Target: DUF1508 domain-containing protein from Alphaproteobacteria (possibly a single domain of it)

Target sequence: MSKFETYEAKDGFRWRFKATNGNILADSSEGYSSKASRDNGIELCRKGELKYEVFESKGQYYWRAKSKNGNIIADGNEGYKAKASCENGMESFQRQAPDAPVVEVE

Starting nanobody, numbered sequentially along the chain: QVQLQESGGGLVQAGGSLRLSCAGSGRTDSIRRRAWFRQAPGKEREFVSSIHAVFGDTVYRDSVKGRFTIARDNAANAVYLQMNSLKPEDTAVYYCAALLWREEDWYWGQGTQVTVSS

Computed backbone of the complex, before any changes:
């Protein structure tokens, strides 16, 4: 099953989204100063209340999800060589996030 | 494999300014976020600021907001920290750090000393 994993990193409280095969499809983009702020970001992903954008840089494609306030809530865990692959990863996260459980790993 | 080299530290009077630089080498095209941390004597290393290497969005610790500005120069593989209105509490070794795509751990520079005298 795909899932959100929460953990504490050097720059704050973070999450990552793992697919069933263990690949990380998305994560929180930054560390948060509180668990509450991190968890709110997860809830925005689950509710689908984010604007998703694809961005090209140095021949690679990246995606990000932004809140209504313009804050980056999530991004993909990698650059993609093809735009279609980036879009597929982004859409896969959007499709799976609403029903994914949240598991604390640290 | 990313190597990071800080420069620009030194001694400055309170209210003064310094600009730190961090040059990157190695697999710099794989960097997701670039950051500054700092560590005062007897304290834990703490986050200061970061900037997303692709999107450019910035994050600041509350105590430095409005005084410090992080900026990047992707063509030079560098990140900068402009530190204004410095306070004695800002005295620390400042570390440049990088978080790569698909990785969870930060890469660290050697550190540069910033000392703010009252």
């Amino acid at each position: 099953m795909s899932k959100f994993e929460t953990y504490e990193a050097k720059d704050g409280f973070r999450w990552r989204f793992k697919a069933t095969n263990g690949n990380i499809l998305a994560d929180s983009s930054e560390g948060y100063s509180s668990k509450a702020s991190r968890d709110n970001g997860i809830e925005l992903c689950r509710k689908g209340e984010l604007k998703y954008e694809v961005f090209e840089s140095k021949g690679q494609y990246y995606w990000r999800a932004k809140s209504k306030n313009g804050n980056i809530i999530a991004d993909g865990n990698e650059g993609y060589k093809a735009k279609a692959s980036c879009e597929n990863g982004m859409e896969s996260f959007q499709r799976q996030a609403p029903d994914a459980p949240v598991v604390e790993v640290e | 494999q990313v190597q990071l080299q800080e420069s620009g530290g030194g001694l400055v009077q309170a209210g003064g300014s310094l600009r730190l630089s961090c040059a990157g080498s190695g697999r710099t095209d794989s960097i997701r976020r670039r950051a500054w941390f700092r560590q005062a004597p007897g304290k834990e290393r703490e986050f200061v600021s970061s900037i997303h290497a692709v999107f450019g969005d910035t994050v600041y610790r509350d105590s430095v907001k409005g005084r410090f500005t992080i900026a990047r120069d992707n063509a030079a593989n560098a990140v900068y920290l402009q530190m204004n209105s410095l306070k004695p509490e800002d005295t620390a070794v400042y570390y440049c750090a990088a978080l790569l795509w698909r990785e969870e751990d930060w890469y660290w520079g050697q550190g540069t000393q910033v000392t703010v005298s009252s």

All structures and binding changes described here are computer predictions, not measurements.

## Variant 1: R33K

Q: What does R33K, in CDR1, do to the starting design?

A: The variant is predicted to bind worse. The binder's Arg33 hydrogen-bonds to the backbone of target Ser29, despite lying near the similarly charged Arg14. With lysine, the model finds no reliable binding arrangement. Since the charge is unchanged, arginine's reach or hydrogen-bonding geometry probably matters. The starting design remains the baseline.

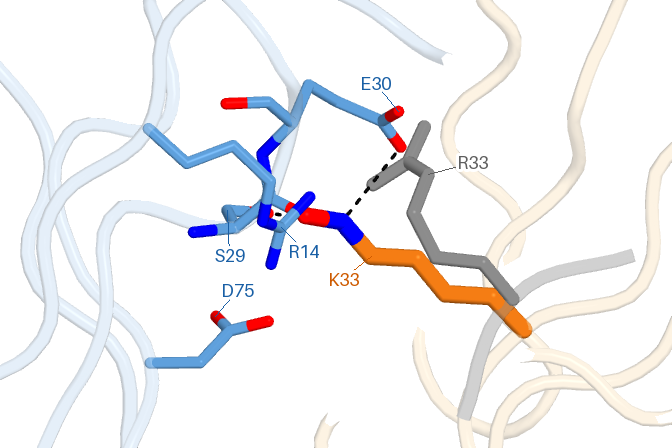
R33K near target Arg14, Ser29, Glu30 and Asp75, with the old side chain gray, the new one orange and the target's residues blue. In every panel, a dashed line is a polar contact in that particular model; the text goes by what most predictions agree on, which may be fewer bonds.

## Variant 2: F55L and V59S

Q: How does the baseline respond to F55L and V59S, both in CDR2?

A: Predicted affinity decreases sharply. The binder's Phe55 nestles among the target's Phe55, Tyr62, Arg64, Ile72 and Asp75, while binder Val59 rests against target Glu30. The variant cannot be placed with confidence. Losing an aromatic ring from that patch is a plausible cause, but the edits are not tested separately. Neither is kept.

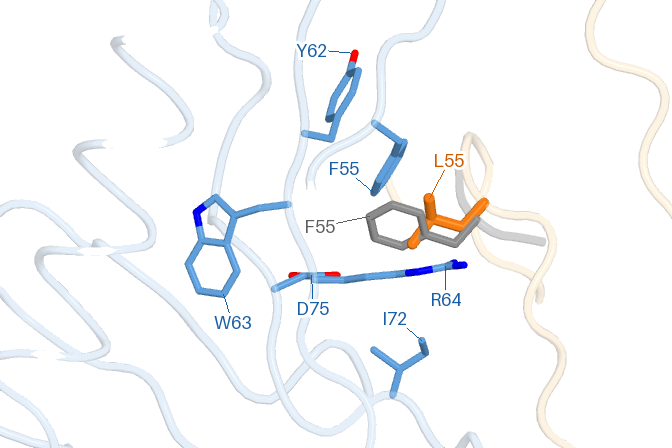
F55L beside target Phe55, Tyr62, Trp63, Arg64, Ile72 and Asp75.

## Variant 3: H52K, F55Y and D57V

Q: What follows from the CDR2 edits H52K, F55Y and D57V?

A: The combination is predicted to be very damaging. In the baseline, binder His52 hydrogen-bonds to target Asp75, and binder Asp57 touches target Ile72. No dependable complex emerges after the edits. Lysine may not reproduce histidine's bond, or tyrosine's hydroxyl may not fit where the binder's Phe55 sits. The baseline stands.

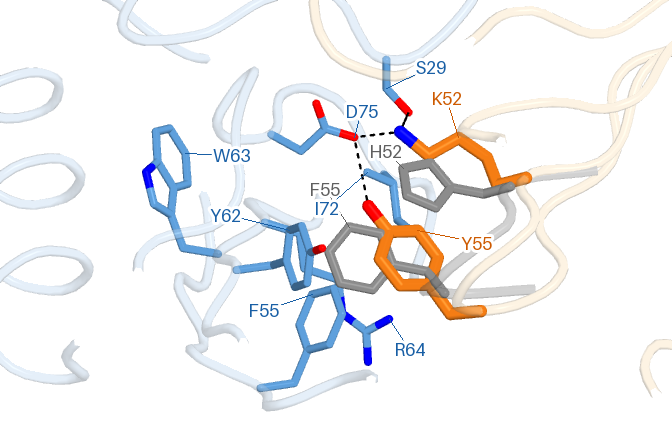
F55Y and H52K with target Ser29, Phe55, Tyr62, Arg64, Ile72 and Asp75.

## Variant 4: W101Y

Q: What happens when W101Y exchanges one aromatic residue for another in CDR3?

A: This variant is predicted to bind much better. Binder Trp101 lies against target Tyr62, Asp75, Asn77 and Glu78, and tyrosine keeps these contacts except for Asp75. Meanwhile, binder Arg32 gains hydrogen bonds to the backbone of target Asp75 and Gly76, settles against Asp27 and is no longer close to the positive Arg14. The smaller ring may give Arg32 room to sit more favorably. W101Y enters the baseline.

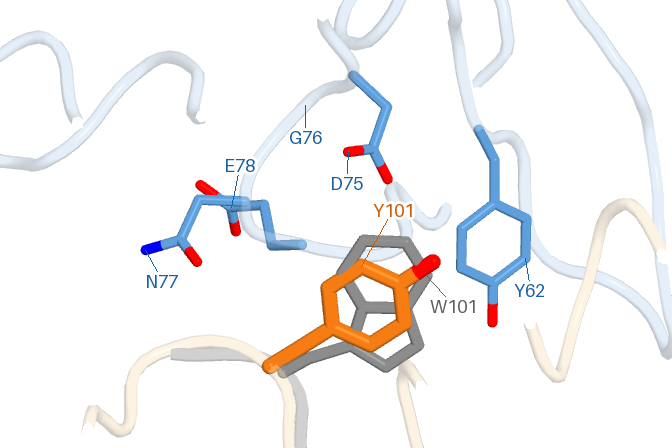
W101Y among target Tyr62, Asp75, Gly76, Asn77 and Glu78.

## Variant 5: E104S

Q: How does E104S, also in CDR3, compare with the baseline?

A: The edit is predicted to be harmless, leaving affinity about the same. Binder Glu104 forms a salt bridge with target Arg16, and serine replaces it with a hydrogen bond to the same residue. A neutral polar partner apparently serves as well as a charged one. The baseline keeps Glu104.

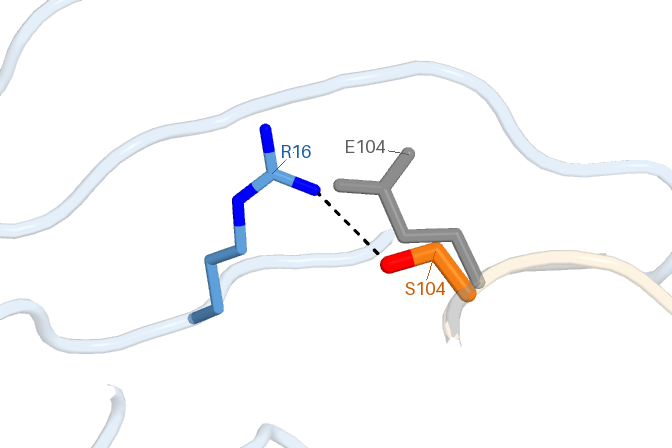
E104S next to target Arg16.

## Variant 6: V54A and L99F

Q: What is the effect of V54A in CDR2 together with L99F in CDR3?

A: Predicted affinity increases. Binder Leu99 only grazes target Arg14, whereas phenylalanine lies against it, and aromatic rings pair well with arginine's flat, charged end. At binder position 54, alanine retains valine's contact with target Tyr62 but gives up target Phe55.

Elsewhere, binder Glu104 gains contact with target Arg16 and Ile24, while binder Arg32 loses some hydrogen bonds. The new ring may outweigh the losses, though neither edit is isolated. Both are carried forward.

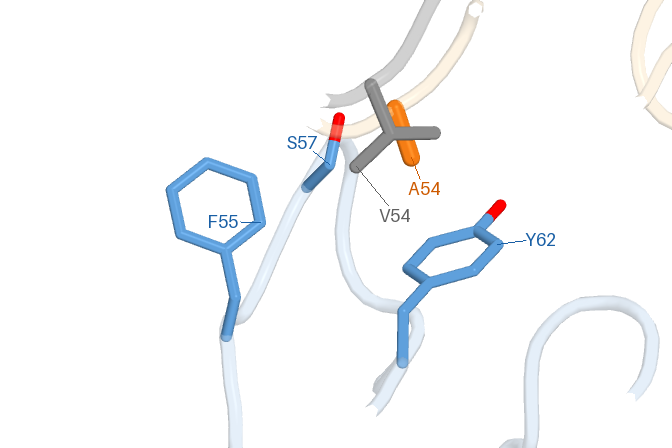
V54A facing target Phe55, Ser57 and Tyr62.

## Variant 7: F55P

Q: What does the single CDR2 edit F55P do?

A: It is predicted to be severely harmful. In this baseline, the binder's Phe55 meets the target's Phe55, Tyr62, Trp63 and Arg64. With proline, the model cannot settle on a bound structure. Proline both removes the aromatic surface and restricts the backbone, so lost packing, a distorted loop or both could be responsible. Phenylalanine stays.

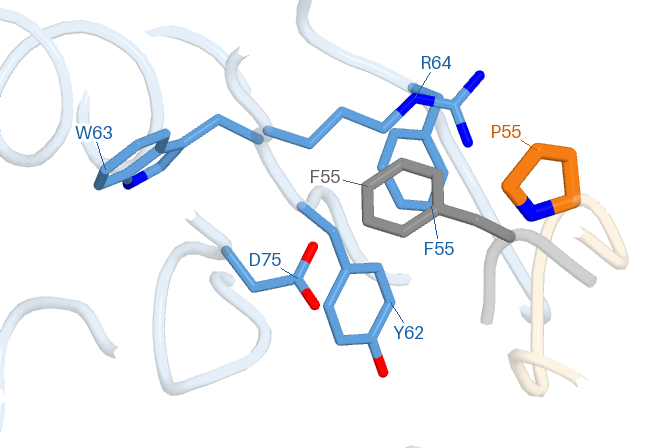
F55P with target Phe55, Tyr62, Trp63, Arg64 and Asp75.

## Variant 8: F55Y and E104Y

Q: How does the design fare with F55Y in CDR2 and E104Y in CDR3?

A: It is predicted to bind far worse. Binder Glu104 now hydrogen-bonds to target Tyr7, touches Ile24 and forms its salt bridge with Arg16. The variant's placement is too uncertain to assign new contacts. Serine's earlier tolerance at 104 suggests that bulk there, or the added hydroxyl at binder position 55, matters more than the lost charge. Both edits are dropped.

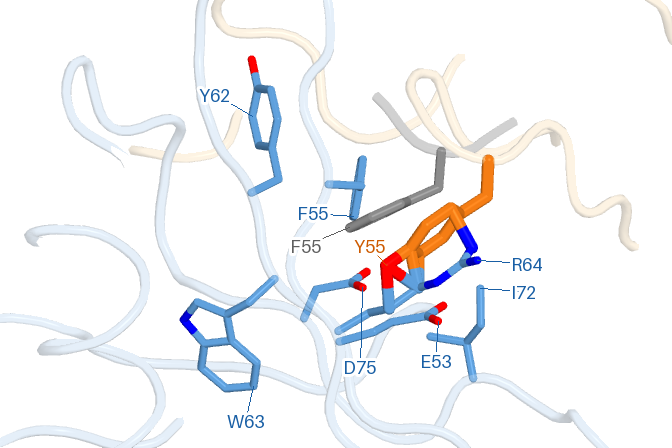
F55Y near target Glu53, Phe55, Tyr62, Arg64, Ile72 and Asp75.

## Variant 9: D57N

Q: What comes of replacing an acid with its amide through D57N in CDR2?

A: The edit is predicted to be advantageous. Binder Asn57 touches target Ile72 just as aspartate does. Binder Arg33 also gains contact with target Glu30, and the binder's Phe55 with target Asp75. A neutral side chain may be easier to accommodate beside hydrophobic Ile72, although the direct contact alone does not explain the gain. Asn57 joins the baseline.

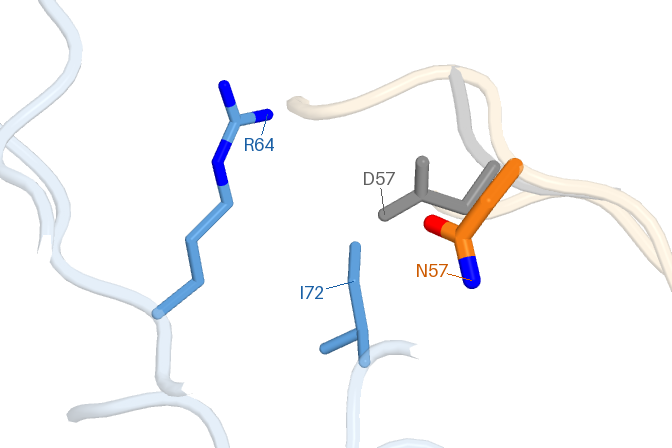
D57N beside target Arg64 and Ile72.

## Variant 10: F55N, N57D and F99I

Q: What results from F55N and N57D in CDR2, combined with F99I in CDR3?

A: A large decrease in affinity is predicted, and no convincing complex is found. The edits remove the binder's ring from the target patch around Tyr62 and Arg64, restore the charge beside target Ile72, and take away the ring against target Arg14. Reversing D57N probably contributes, but the shares cannot be separated. The baseline is unchanged.

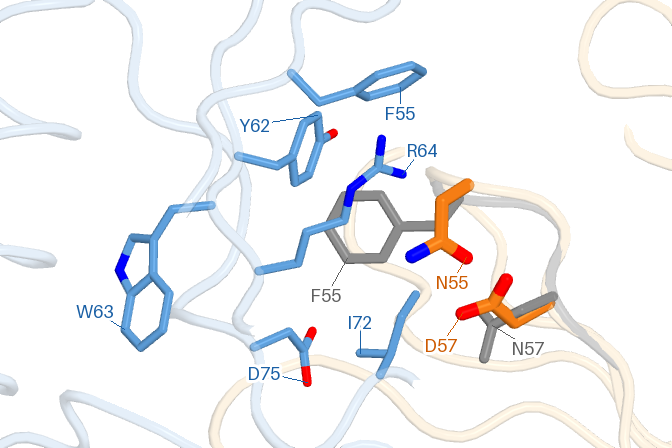
F55N and N57D laid onto the earlier design's pose, with target Phe55, Tyr62, Arg64, Ile72 and Asp75.

## Variant 11: S30L, R32Q and A54V

Q: How do S30L and R32Q in CDR1, plus A54V in CDR2, change the prediction?

A: The variant is predicted to bind better. Binder Gln32 gives up arginine's salt bridges with target Asp27 and Asp75, but hydrogen-bonds to both and to Arg14, and touches Ser29. An amide can donate and accept hydrogen bonds, which may suit this mix of charges.

Binder Val54 recovers contact with target Phe55, and binder Arg33 gains a salt bridge to target Glu30, though binder Glu104 loses its bridge to Arg16. Binder Ser30 only brushes target Glu78, and leucine makes no consistent contact. No single edit can be credited, and all three pass into the baseline.

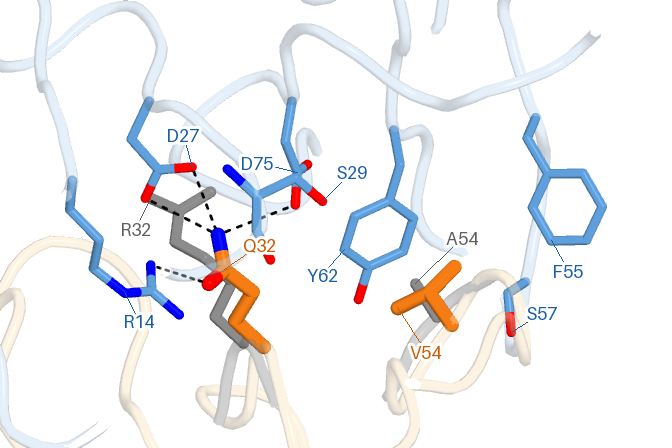
R32Q and A54V with target Arg14, Asp27, Ser29, Phe55, Tyr62 and Asp75.

## Variant 12: N57D, F99W and E104Y

Q: What happens with N57D in CDR2 alongside F99W and E104Y in CDR3?

A: Together they are predicted to be highly damaging. In the baseline, binder Asn57 skims target Glu30 and Ile72, binder Phe99 covers target Arg14, and binder Glu104 meets target Tyr7, Arg16, Ile24 and Asp27. The model cannot position the variant reliably. Larger rings might crowd the CDR3 contacts, and aspartate might repel Glu30. None of the edits is retained.

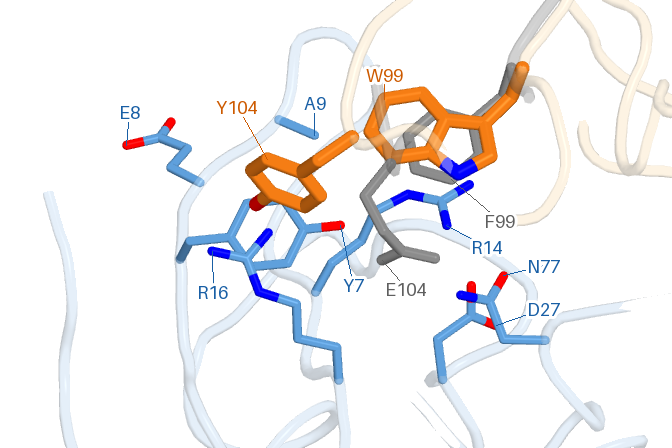
E104Y and F99W laid onto the earlier design's pose, near target Tyr7, Arg14, Arg16, Asp27 and Asn77.

## Variant 13: V59I, F99L and R102V

Q: What is the outcome of V59I in CDR2 with F99L and R102V in CDR3?

A: Predicted affinity falls steeply. Binder Arg102 forms a salt bridge with target Glu78 and hydrogen-bonds through its backbone to Asn77. Valine cannot supply that bridge. The other edits remove the ring beside target Arg14 and add bulk beside target Glu30. With no trustworthy structure for the variant, the cause remains open. The baseline holds.

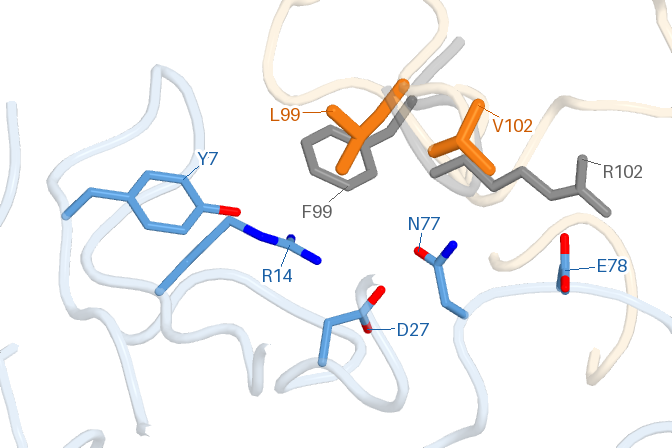
R102V and F99L with target Tyr7, Arg14, Asp27, Asn77 and Glu78.

## Variant 14: F99Y and W106Y

Q: What do the two CDR3 tyrosine edits F99Y and W106Y do?

A: The pair is predicted to be harmful. Binder Tyr99 stays against target Arg14 and adds a hydrogen bond to Tyr7. Binder Tyr106 keeps tryptophan's contacts with target Lys10 and Asp11 and hydrogen-bonds to Asp11.

However, the binder loses Arg33's salt bridge to target Glu30, Tyr101's contact with target Tyr62 and Arg102's backbone bond to target Asn77. The new bonds may come at the cost of a shifted fit. Neither edit is adopted.

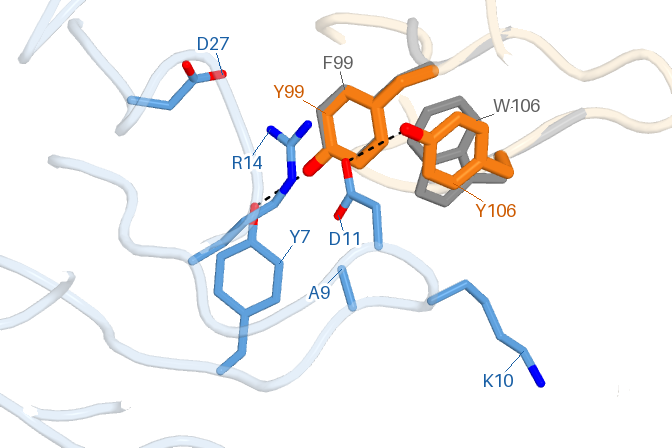
W106Y and F99Y near target Tyr7, Ala9, Lys10, Asp11, Arg14 and Asp27.

## Variant 15: Y101E

Q: How does Y101E in CDR3 affect the baseline?

A: The variant is predicted to bind much worse. Binder Tyr101 now lies against target Tyr62, Asp75, Asn77 and Glu78 and hydrogen-bonds to Asp75. Of these partners, glutamate keeps only Asn77, moving toward Ile24 and the similarly charged Asp27. Binder Gln32 also loses its bond to Asp75.

New salt bridges from binder Glu104 to target Arg16 and Lys18 do not compensate. This acidic region seems to favor a neutral ring over another acid, and Tyr101 stays.

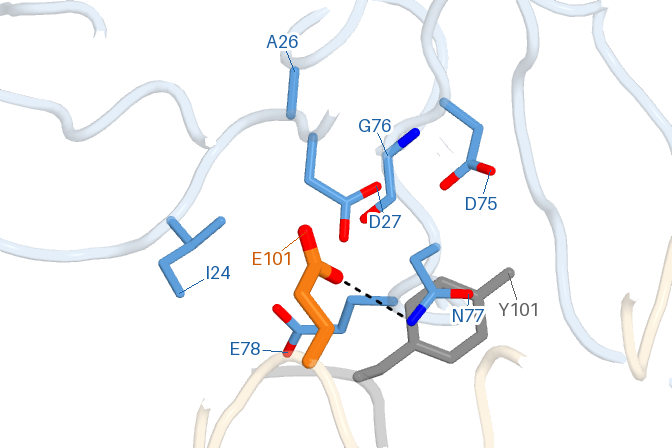
Y101E among target Ile24, Asp27, Asp75, Gly76, Asn77 and Glu78.

## Variant 16: V54G

Q: What is the effect of V54G in CDR2?

A: It is predicted to be strongly damaging. Binder Val54 rests on target Phe55 and Tyr62, while glycine loses Tyr62 and scarcely reaches Phe55. The binder also loses Gln32's bond to target Asp75 and the contacts of Arg33 and Val59 with target Glu30. Alanine still reaches Tyr62 in variant 6, so the lack of any side chain, or glycine's flexibility, may be the problem. Valine is kept.

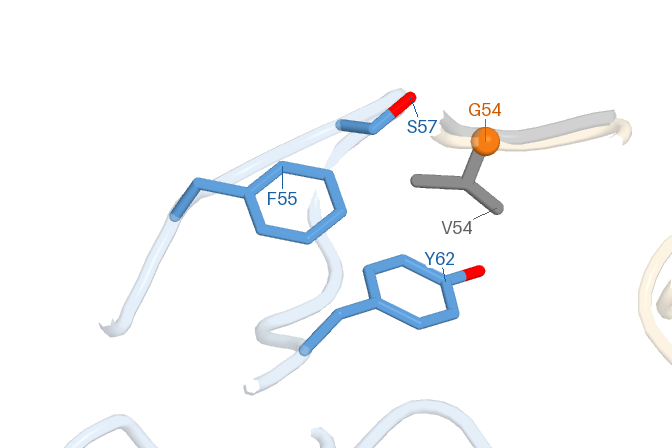
V54G facing target Phe55, Ser57 and Tyr62.

## The final design

The best design is variant 11, which is predicted to bind far better than the start, with a confidently modelled interface. It carries S30L, R32Q, D57N, L99F and W101Y, with position 54 back at its original valine.

Final sequence: QVQLQESGGGLVQAGGSLRLSCAGSGRTDLIQRRAWFRQAPGKEREFVSSIHAVFGNTVYRDSVKGRFTIARDNAANAVYLQMNSLKPEDTAVYYCAAFLYREEDWYWGQGTQVTVSS

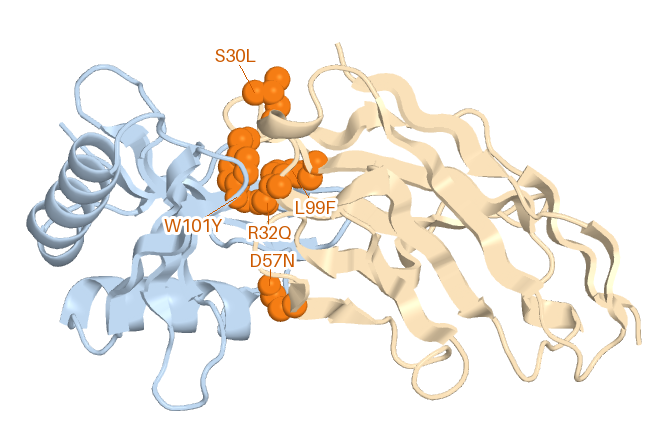
The whole final complex, with the target pale blue, the binder pale orange and side chains that differ from the start as orange spheres.

## What this target wants

The predictions favor neutral aromatic rings at key binder positions. The clearest case is tyrosine at 101, against target Tyr62, Asp75, Asn77 and Glu78. Phenylalanine suits 55, beside the target's Phe55, Tyr62, Arg64 and Ile72, and appears to suit 99, against Arg14, although most evidence for these two comes from combined edits. Position 54 needs a small hydrophobic side chain that reaches target Tyr62.

Among the binder's polar residues, the predictions favor Arg33 near target Ser29 and Glu30, and neutral Asn57 beside target Ile72. Gln32 appears well matched to target Arg14, Asp27 and Asp75, while position 104 tolerates serine as well as glutamate. Binder His52 and Arg102 pair with target Asp75 and Glu78 respectively, and binder Phe37, Phe47, Trp106 and Trp108 cover the target's Lys10–Asp11 loop, but none of these is tested alone.

The predictions argue against lysine at binder position 33, glycine at 54, proline at 55, and acids at 57 or 101. Tyrosine at 55 or 104 appears only in combinations predicted to bind far worse. Extra hydrogen bonds or salt bridges are not expected to help when they come at the expense of the existing fit.